# Designing a nanobody against the protease Prp

The target is the ribosomal processing cysteine protease Prp from Bacillota.

Target sequence: MVKVKVERSHKEIVTIKIFDHAGYADAGQDLVCAGVSSISVGMMNALDLLVPETCIFQLKEAYVEIKTKQSNEKTLLLLEGMLVQLKTLQESYSSYITINDQEV

Starting nanobody, numbered sequentially and not by an antibody scheme: QVQLVESGGGVVQPGRSLRLSCAASGFNSDIRWIGWYRQAPGKQRELVARIDLLLDTINYADSVKGRFTISRDNSKNTMYLQMNSLKPEDTAVYYCAARNKIGLYEPDDYWGQGTQVTVSS

The predicted pose of the binder on its target:
């Protein structure tokens, strides 16, 4: 199951963590993992290109972390858009994706 | 192997111009942006200007907008920074930099060794 952890401070996203495998199919054939990776990789590139120097990324096997370094309106909008995309994918694959969104 | 070599730094008087060059070699299709950073003594390294190679857009730091122009000559694999109306606050070591696209693993950052720019009377 892919786990998405969203942390907020004063209602603003400060961290998105995405980790573990979906277990939908074997590695290389897992459509749920491919969907999550498309959203996360695409959004990290969008953040890097459109709002440079506002986020910190950590990537490793089955792990993505996006942290805000500077809070601004455009960066937060892109992160909310990322969350909308992840929730939309979860609606089609609810047994394979869990999303926890909490104030910290 | 990606290599970045800066040139064109020096000492100039305030209000004058200087042109920095960055010769790039070993680039592959994964490079997502190329640009200039600078670091003044006792300060953190900051973005000056960069070219996004996917969207073909250019980003400038607010402190240099209207004075500095970044450009690229693809035929020579060379990037330039034209610095006009130089101020003492522009004194720094200037670094050519590049980064791979973000994939499933940490992207590689590439840095030149830097070239000194000093703006003083």

All structures and outcomes here are computed, and none has been confirmed by experiment.

## CDR1 and CDR2 at target L49

The first design combines R32->L in CDR1 with Y105->K in CDR3, and we'd expect it to bind more weakly than the starting nanobody. Originally, binder R32 hydrogen-bonds to target N45 and rests against target L49, while binder Y105 only grazes target L59 and E61. Leucine cannot make that side-chain hydrogen bond, which may be part of the cost. However, the variant has no reliable modelled placement on Prp, and neither change can be blamed alone. The starting sequence remains the current lead.

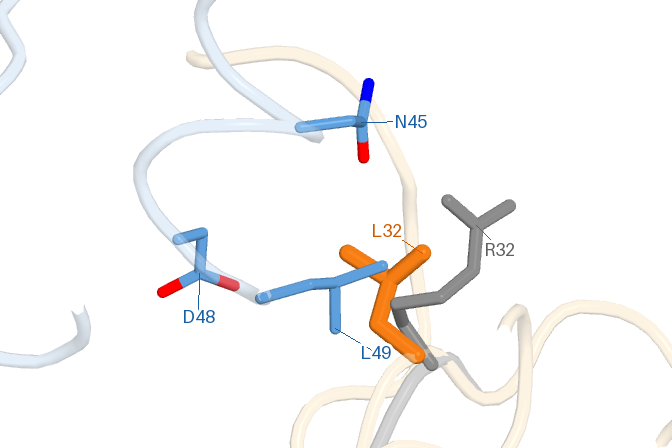
R32->L laid onto the starting pose near target N45, D48 and L49, with the old side chain gray, the new one orange and target residues blue. These views use one predicted model apiece and draw its polar contacts as dashes; the text counts only contacts that most of the models share.

Here's what D52->N in CDR2 does: it raises predicted affinity sharply. Both side chains sit against target L49. Elsewhere, binder W33 picks up contact with target L49 and binder L47 with target P52, while binder R32 gives up its hydrogen bond to target N45. Asparagine is about the size of aspartate but uncharged, so a plausible reading is that a negative charge is unwelcome beside a leucine and near the target's acidic D48. This design becomes the current lead.

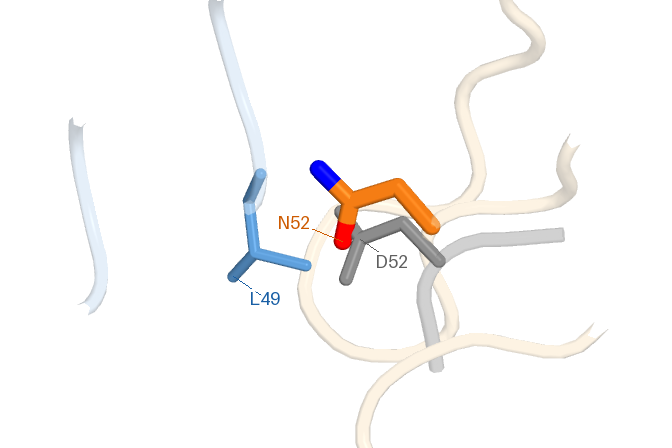
D52->N beside target L49.

## CDR3 at the target strand and CDR2 at the helix end

The thing to know about P107->I in CDR3 is that it strengthens the predicted interaction. The proline only brushes target L59, whereas isoleucine settles against both F57 and L59 of the target strand. A branched, nonpolar side chain probably covers this hydrophobic patch better, and removing proline may let the loop adjust. Binder L104 now reaches target S37 and V41, although binder E106 loses its contact with target Q58 and its hydrogen bond to the target L59 backbone. I107 joins N52 in the current lead.

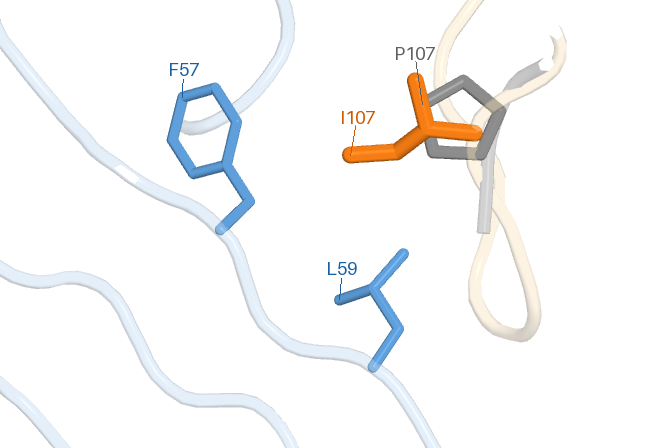
P107->I with target F57 and L59.

The model suggests that R50->Y in CDR2 leaves affinity far lower than before. Arginine hydrogen-bonds to the backbone of target D48 and leans on target P52, and tyrosine keeps only the latter contact. Binder W33 also loses its hydrogen bond to target D48, among other losses. New contacts, including a salt bridge from binder R99 to target E53, apparently cannot make up for the disruption around target D48. R50 stays.

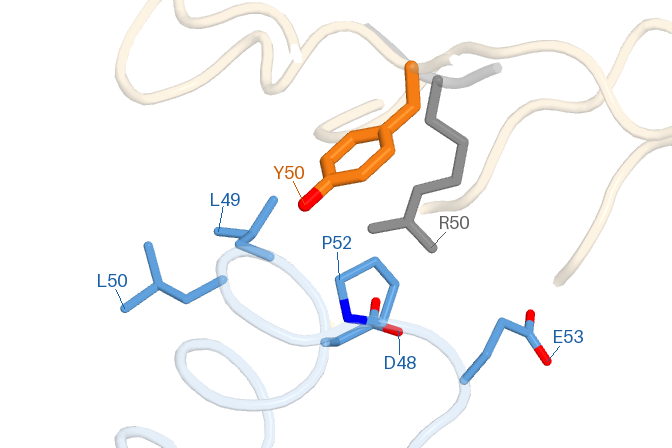
R50->Y with target D48, L49, L50, P52 and E53.

For Y105->I in CDR3, the computed effect on complex formation is essentially nil. Tyrosine skims target L59, and isoleucine skims target L59 and K60. With so little engagement either way, the aromatic ring seems to contribute little, and the change is not kept.

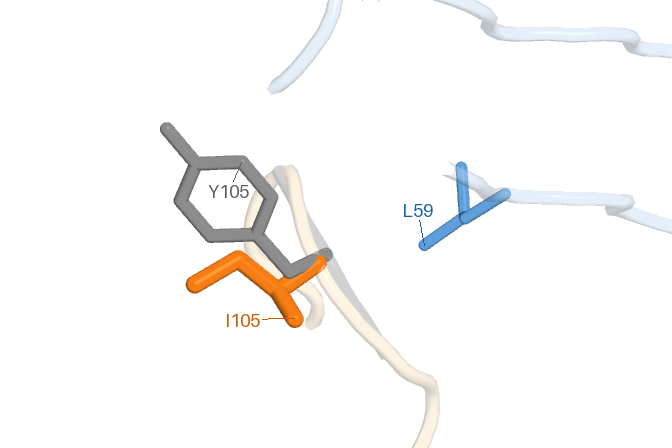
Y105->I near target L59.

Following I102->H in CDR3, the nanobody is predicted to bind much less tightly. Isoleucine nestles against target M44, D48 and F57, with its backbone hydrogen-bonded to target N45. Histidine manages only glancing contact with target M44 and N45. A flat, polar ring is probably a poor match for this largely hydrophobic spot between helix and strand, and the current lead keeps I102.

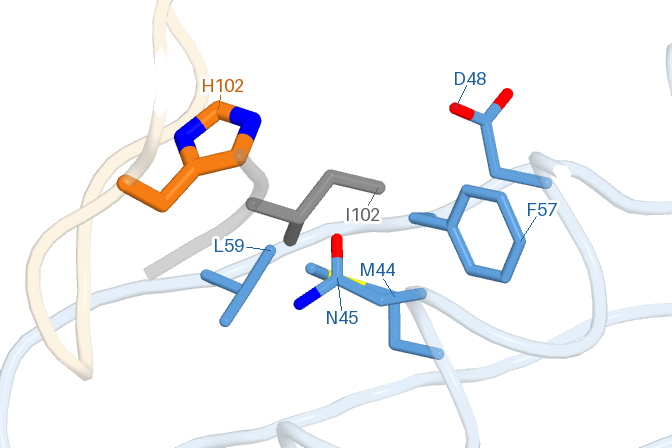
I102->H among target M44, N45, D48, F57 and L59.

For the I102->G design, we'd expect weaker binding than the current lead's. Glycine has no side chain to lay against target M44, D48 and F57, and it holds no consistent contact with Prp. The surroundings rearrange: binder I107 reaches target M44, and binder R32 and Y105 hydrogen-bond to target N45 and S37, respectively. That compensation may be why glycine costs less than histidine, but the change is still dropped.

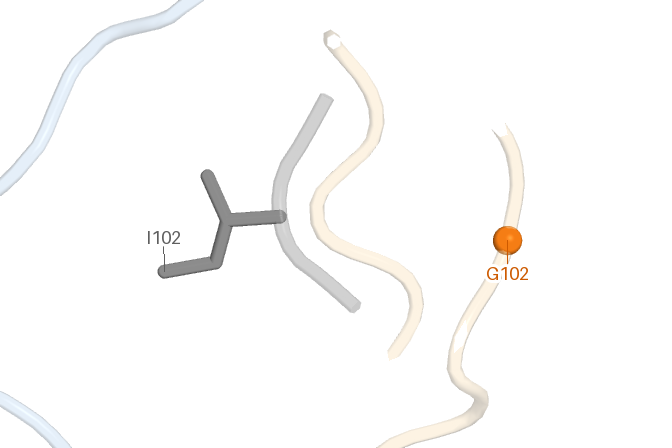
I102->G, with the earlier binder laid onto the new pose and no target residue close enough to draw.

Here's what Y105->E does: it keeps predicted affinity about the same. Where tyrosine grazes target L59, glutamate lies against target E61. Bringing acidic side chains together offers no obvious benefit, yet there is no clear penalty either, perhaps because this edge of the interface is open to water. The current lead retains Y105.

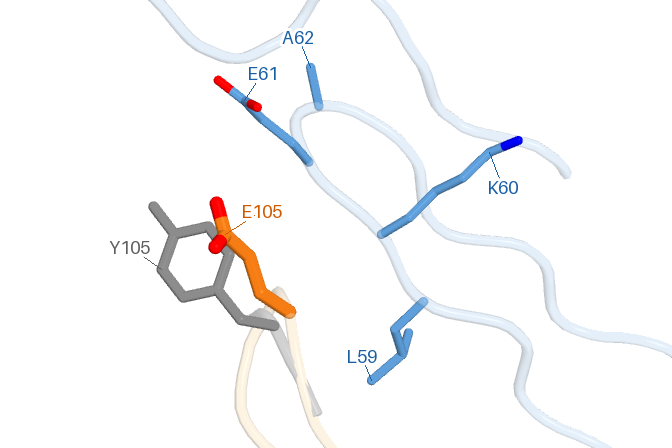
Y105->E with target L59, K60, E61 and A62.

The thing to know about pairing R50->Y with N52->V is that it greatly weakens the modelled interaction. Valine touches target L49 just as asparagine does. Tyrosine again stays on target P52 without arginine's hydrogen bond to the target D48 backbone, and binder W33 again loses its own bond to that residue. Since R50->Y is very costly by itself, all we learn about valine is that it does not rescue the design. Neither change carries forward.

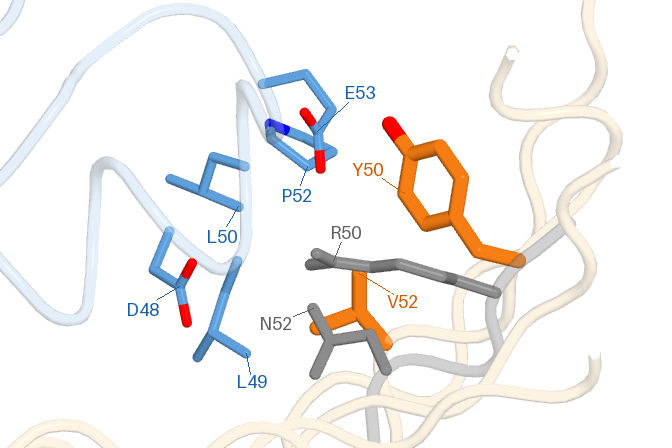
R50->Y and N52->V with target D48, L49, L50, P52 and E53.

The model suggests that E106->G in CDR3 leaves affinity about where it was. In the current lead, glutamate has only a faint contact with target L59, and the same goes for glycine. Its earlier hydrogen bond disappeared with P107->I, so there seems to be little left to lose. The current lead is unchanged.

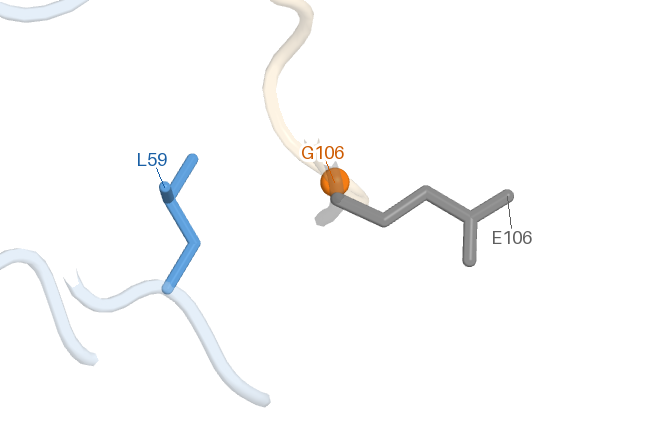
E106->G near target L59.

With E106->Y, the predicted consequence for complex formation is no real difference. Tyrosine, like glutamate, merely brushes target L59, so the added ring finds no substantial surface to cover. Acidic, tiny and aromatic residues all fare alike here, suggesting that this side chain has little role at the interface. Tyrosine is not adopted.

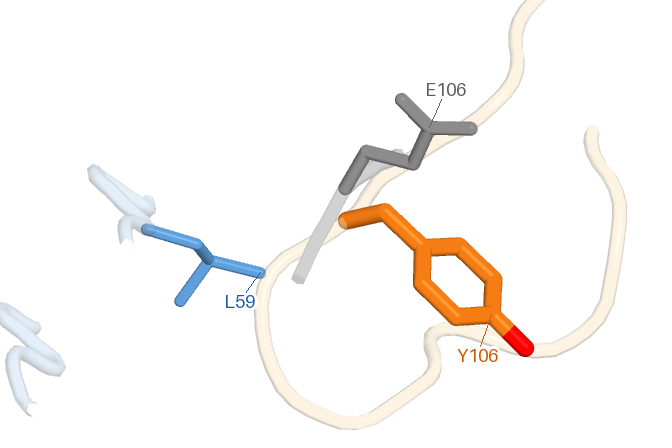
E106->Y near target L59.

Following R50->F, the nanobody is expected to bind far less tightly. Phenylalanine preserves the contact with target P52 but cannot hydrogen-bond to the target D48 backbone. As with tyrosine, binder W33 loses its bond to target D48 while binder R99 gains a salt bridge to target E53. The repeated pattern suggests that this position needs arginine's reach and its positively charged, hydrogen-donating tip, which neither ring supplies. R50 stays in place.

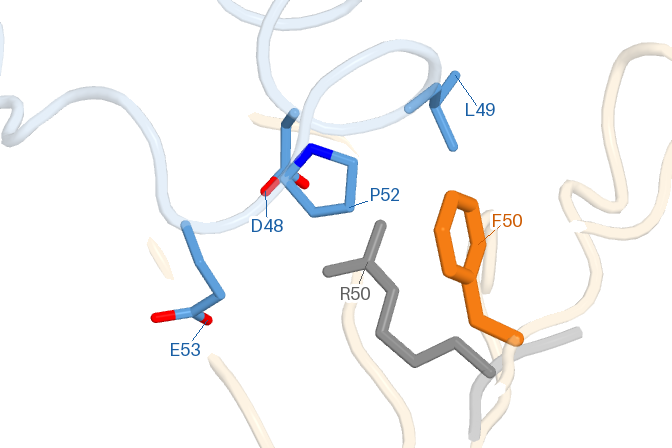
R50->F with target D48, L49, P52 and E53.

## CDR3 along the target helix

For the design combining G103->T and E106->G, we'd expect stronger binding than the current lead's. The contacts don't explain why. Binder G103 lightly touches target V41, M44 and L59, threonine lightly touches target V41 and L59, and position 106 still just grazes target L59. Because E106->G alone makes no clear difference, threonine is the likelier contributor, perhaps by restricting the loop's flexibility, though it may need G106 alongside it. Both changes enter the current lead.

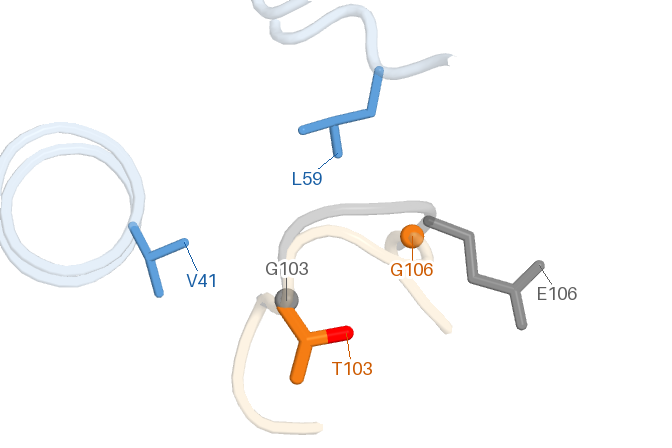
G103->T and E106->G with target V41 and L59.

Here's what K101->Y does: it lowers predicted affinity substantially. Lysine hardly meets target N45, whereas tyrosine presses against target N45 and L49, and binder N52 gains a hydrogen bond to the target L49 backbone. However, binder W33 comes off target L49, binder L47 off target P52, and binder I102 off target D48. The ring may be winning its own contacts by displacing more useful ones, and K101 is retained.

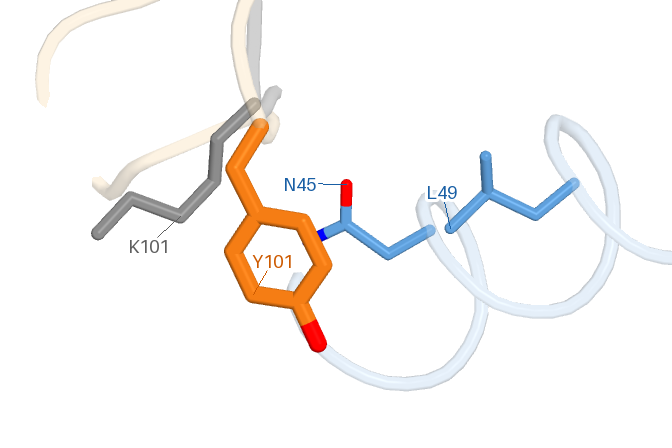
K101->Y beside target N45 and L49.

The thing to know about I102->F is that it severely weakens the predicted interaction. Phenylalanine keeps isoleucine's contacts with target M44, D48 and F57, preserves the backbone hydrogen bond to target N45, and even adds packing against that residue. The contacts therefore don't account for the loss. Taken with histidine and glycine, the result suggests that shape matters here, with a ring tolerated even less than an empty space. I102 stays.

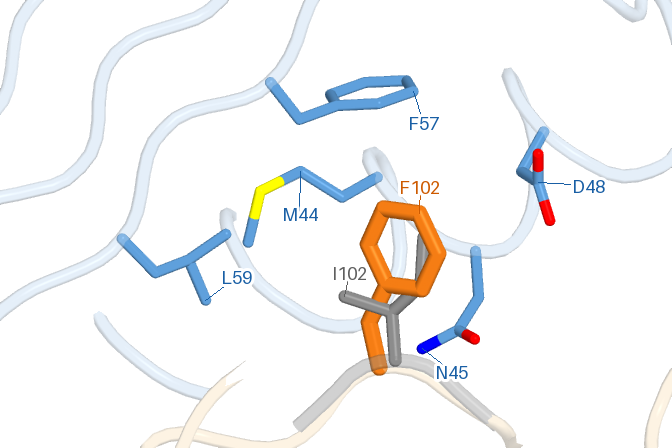
I102->F among target M44, N45, D48, F57 and L59.

## CDR1 and CDR2 around target D48 and L49

The model suggests that W33->Y in CDR1 leaves affinity much lower than before. Tryptophan hydrogen-bonds to target D48 while covering target L49, but tyrosine scarcely reaches target D48. The salt bridge from binder R50 to target D48 also goes, and binder L47 and N59 lose touch with target P52. Tryptophan's larger ring system probably positions a hydrogen-bond donor and a nonpolar face in a way tyrosine cannot copy. The current lead keeps W33.

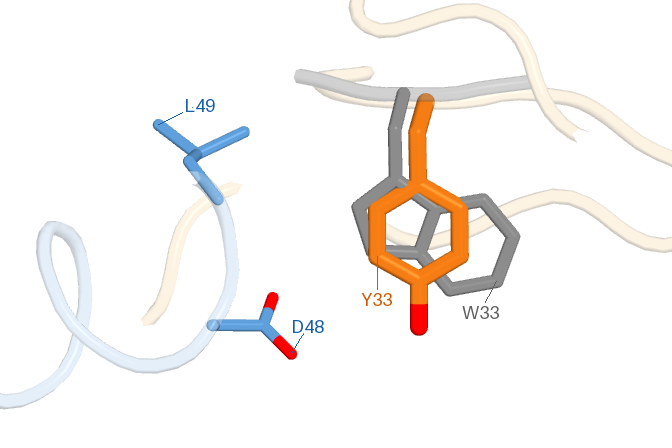
W33->Y with target D48 and L49.

For L54->S in CDR2, the computed effect on complex formation is a loss. Leucine lies against target L49, which the short, polar serine only skims. Binder N52 gains a hydrogen bond to the target L49 backbone, but binder W33 and L47 lose their packing on target L49 and P52, respectively. Nonpolar cover seems to be worth more here than the new hydrogen bond, and L54 remains.

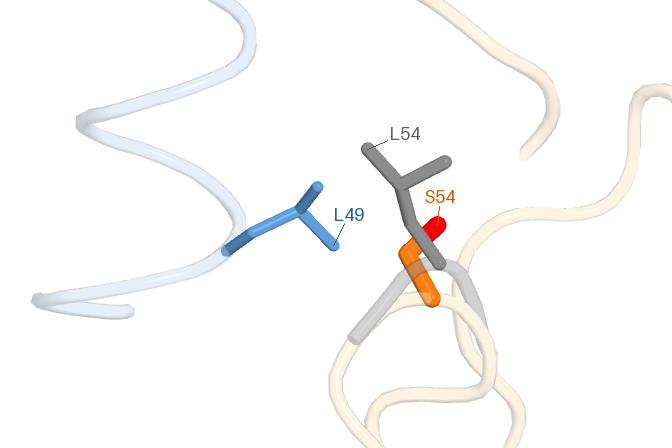
L54->S beside target L49.

## The whole interface

The best design overall carries D52->N, G103->T, E106->G and P107->I. It is predicted to bind far better than the starting nanobody, and its interface is modelled with confidence.

Final sequence: QVQLVESGGGVVQPGRSLRLSCAASGFNSDIRWIGWYRQAPGKQRELVARINLLLDTINYADSVKGRFTISRDNSKNTMYLQMNSLKPEDTAVYYCAARNKITLYGIDDYWGQGTQVTVSS

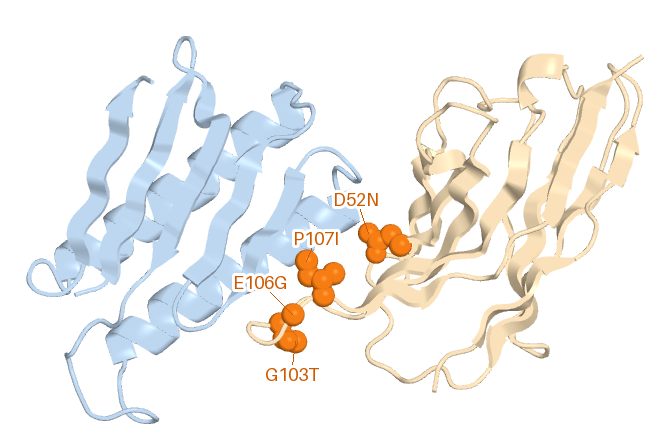
The final complex, with the target pale blue, the binder pale orange and the side chains that differ from the start shown as orange spheres.

The predictions favor a binder that surrounds target D48 with hydrogen-bond donors and positive charge: tryptophan at 33 and arginines at 50 and 99, though R99 is never varied. Around target L49 they favor nonpolar cover from binder W33 and L54, with neutral asparagine in place of aspartate at 52. Binder Y37, L47 and N59, also unvaried, extend the interface over the target loop at P52 and E53.

In CDR3, the predictions favor branched aliphatic side chains, with binder I102 against target M44 and F57 and binder I107 against target F57 and L59, supported by binder L104 on target S37 and V41. They also prefer threonine at 103 paired with glycine at 106, while single changes at 105 and 106 make little difference.

What the predictions argue against is an aromatic ring at binder positions 50, 101 or 102, tyrosine in place of W33, and trimming L54 or I102 to a small residue. Above all, they disfavor gaining a local contact at the expense of the arrangement around target D48 and L49.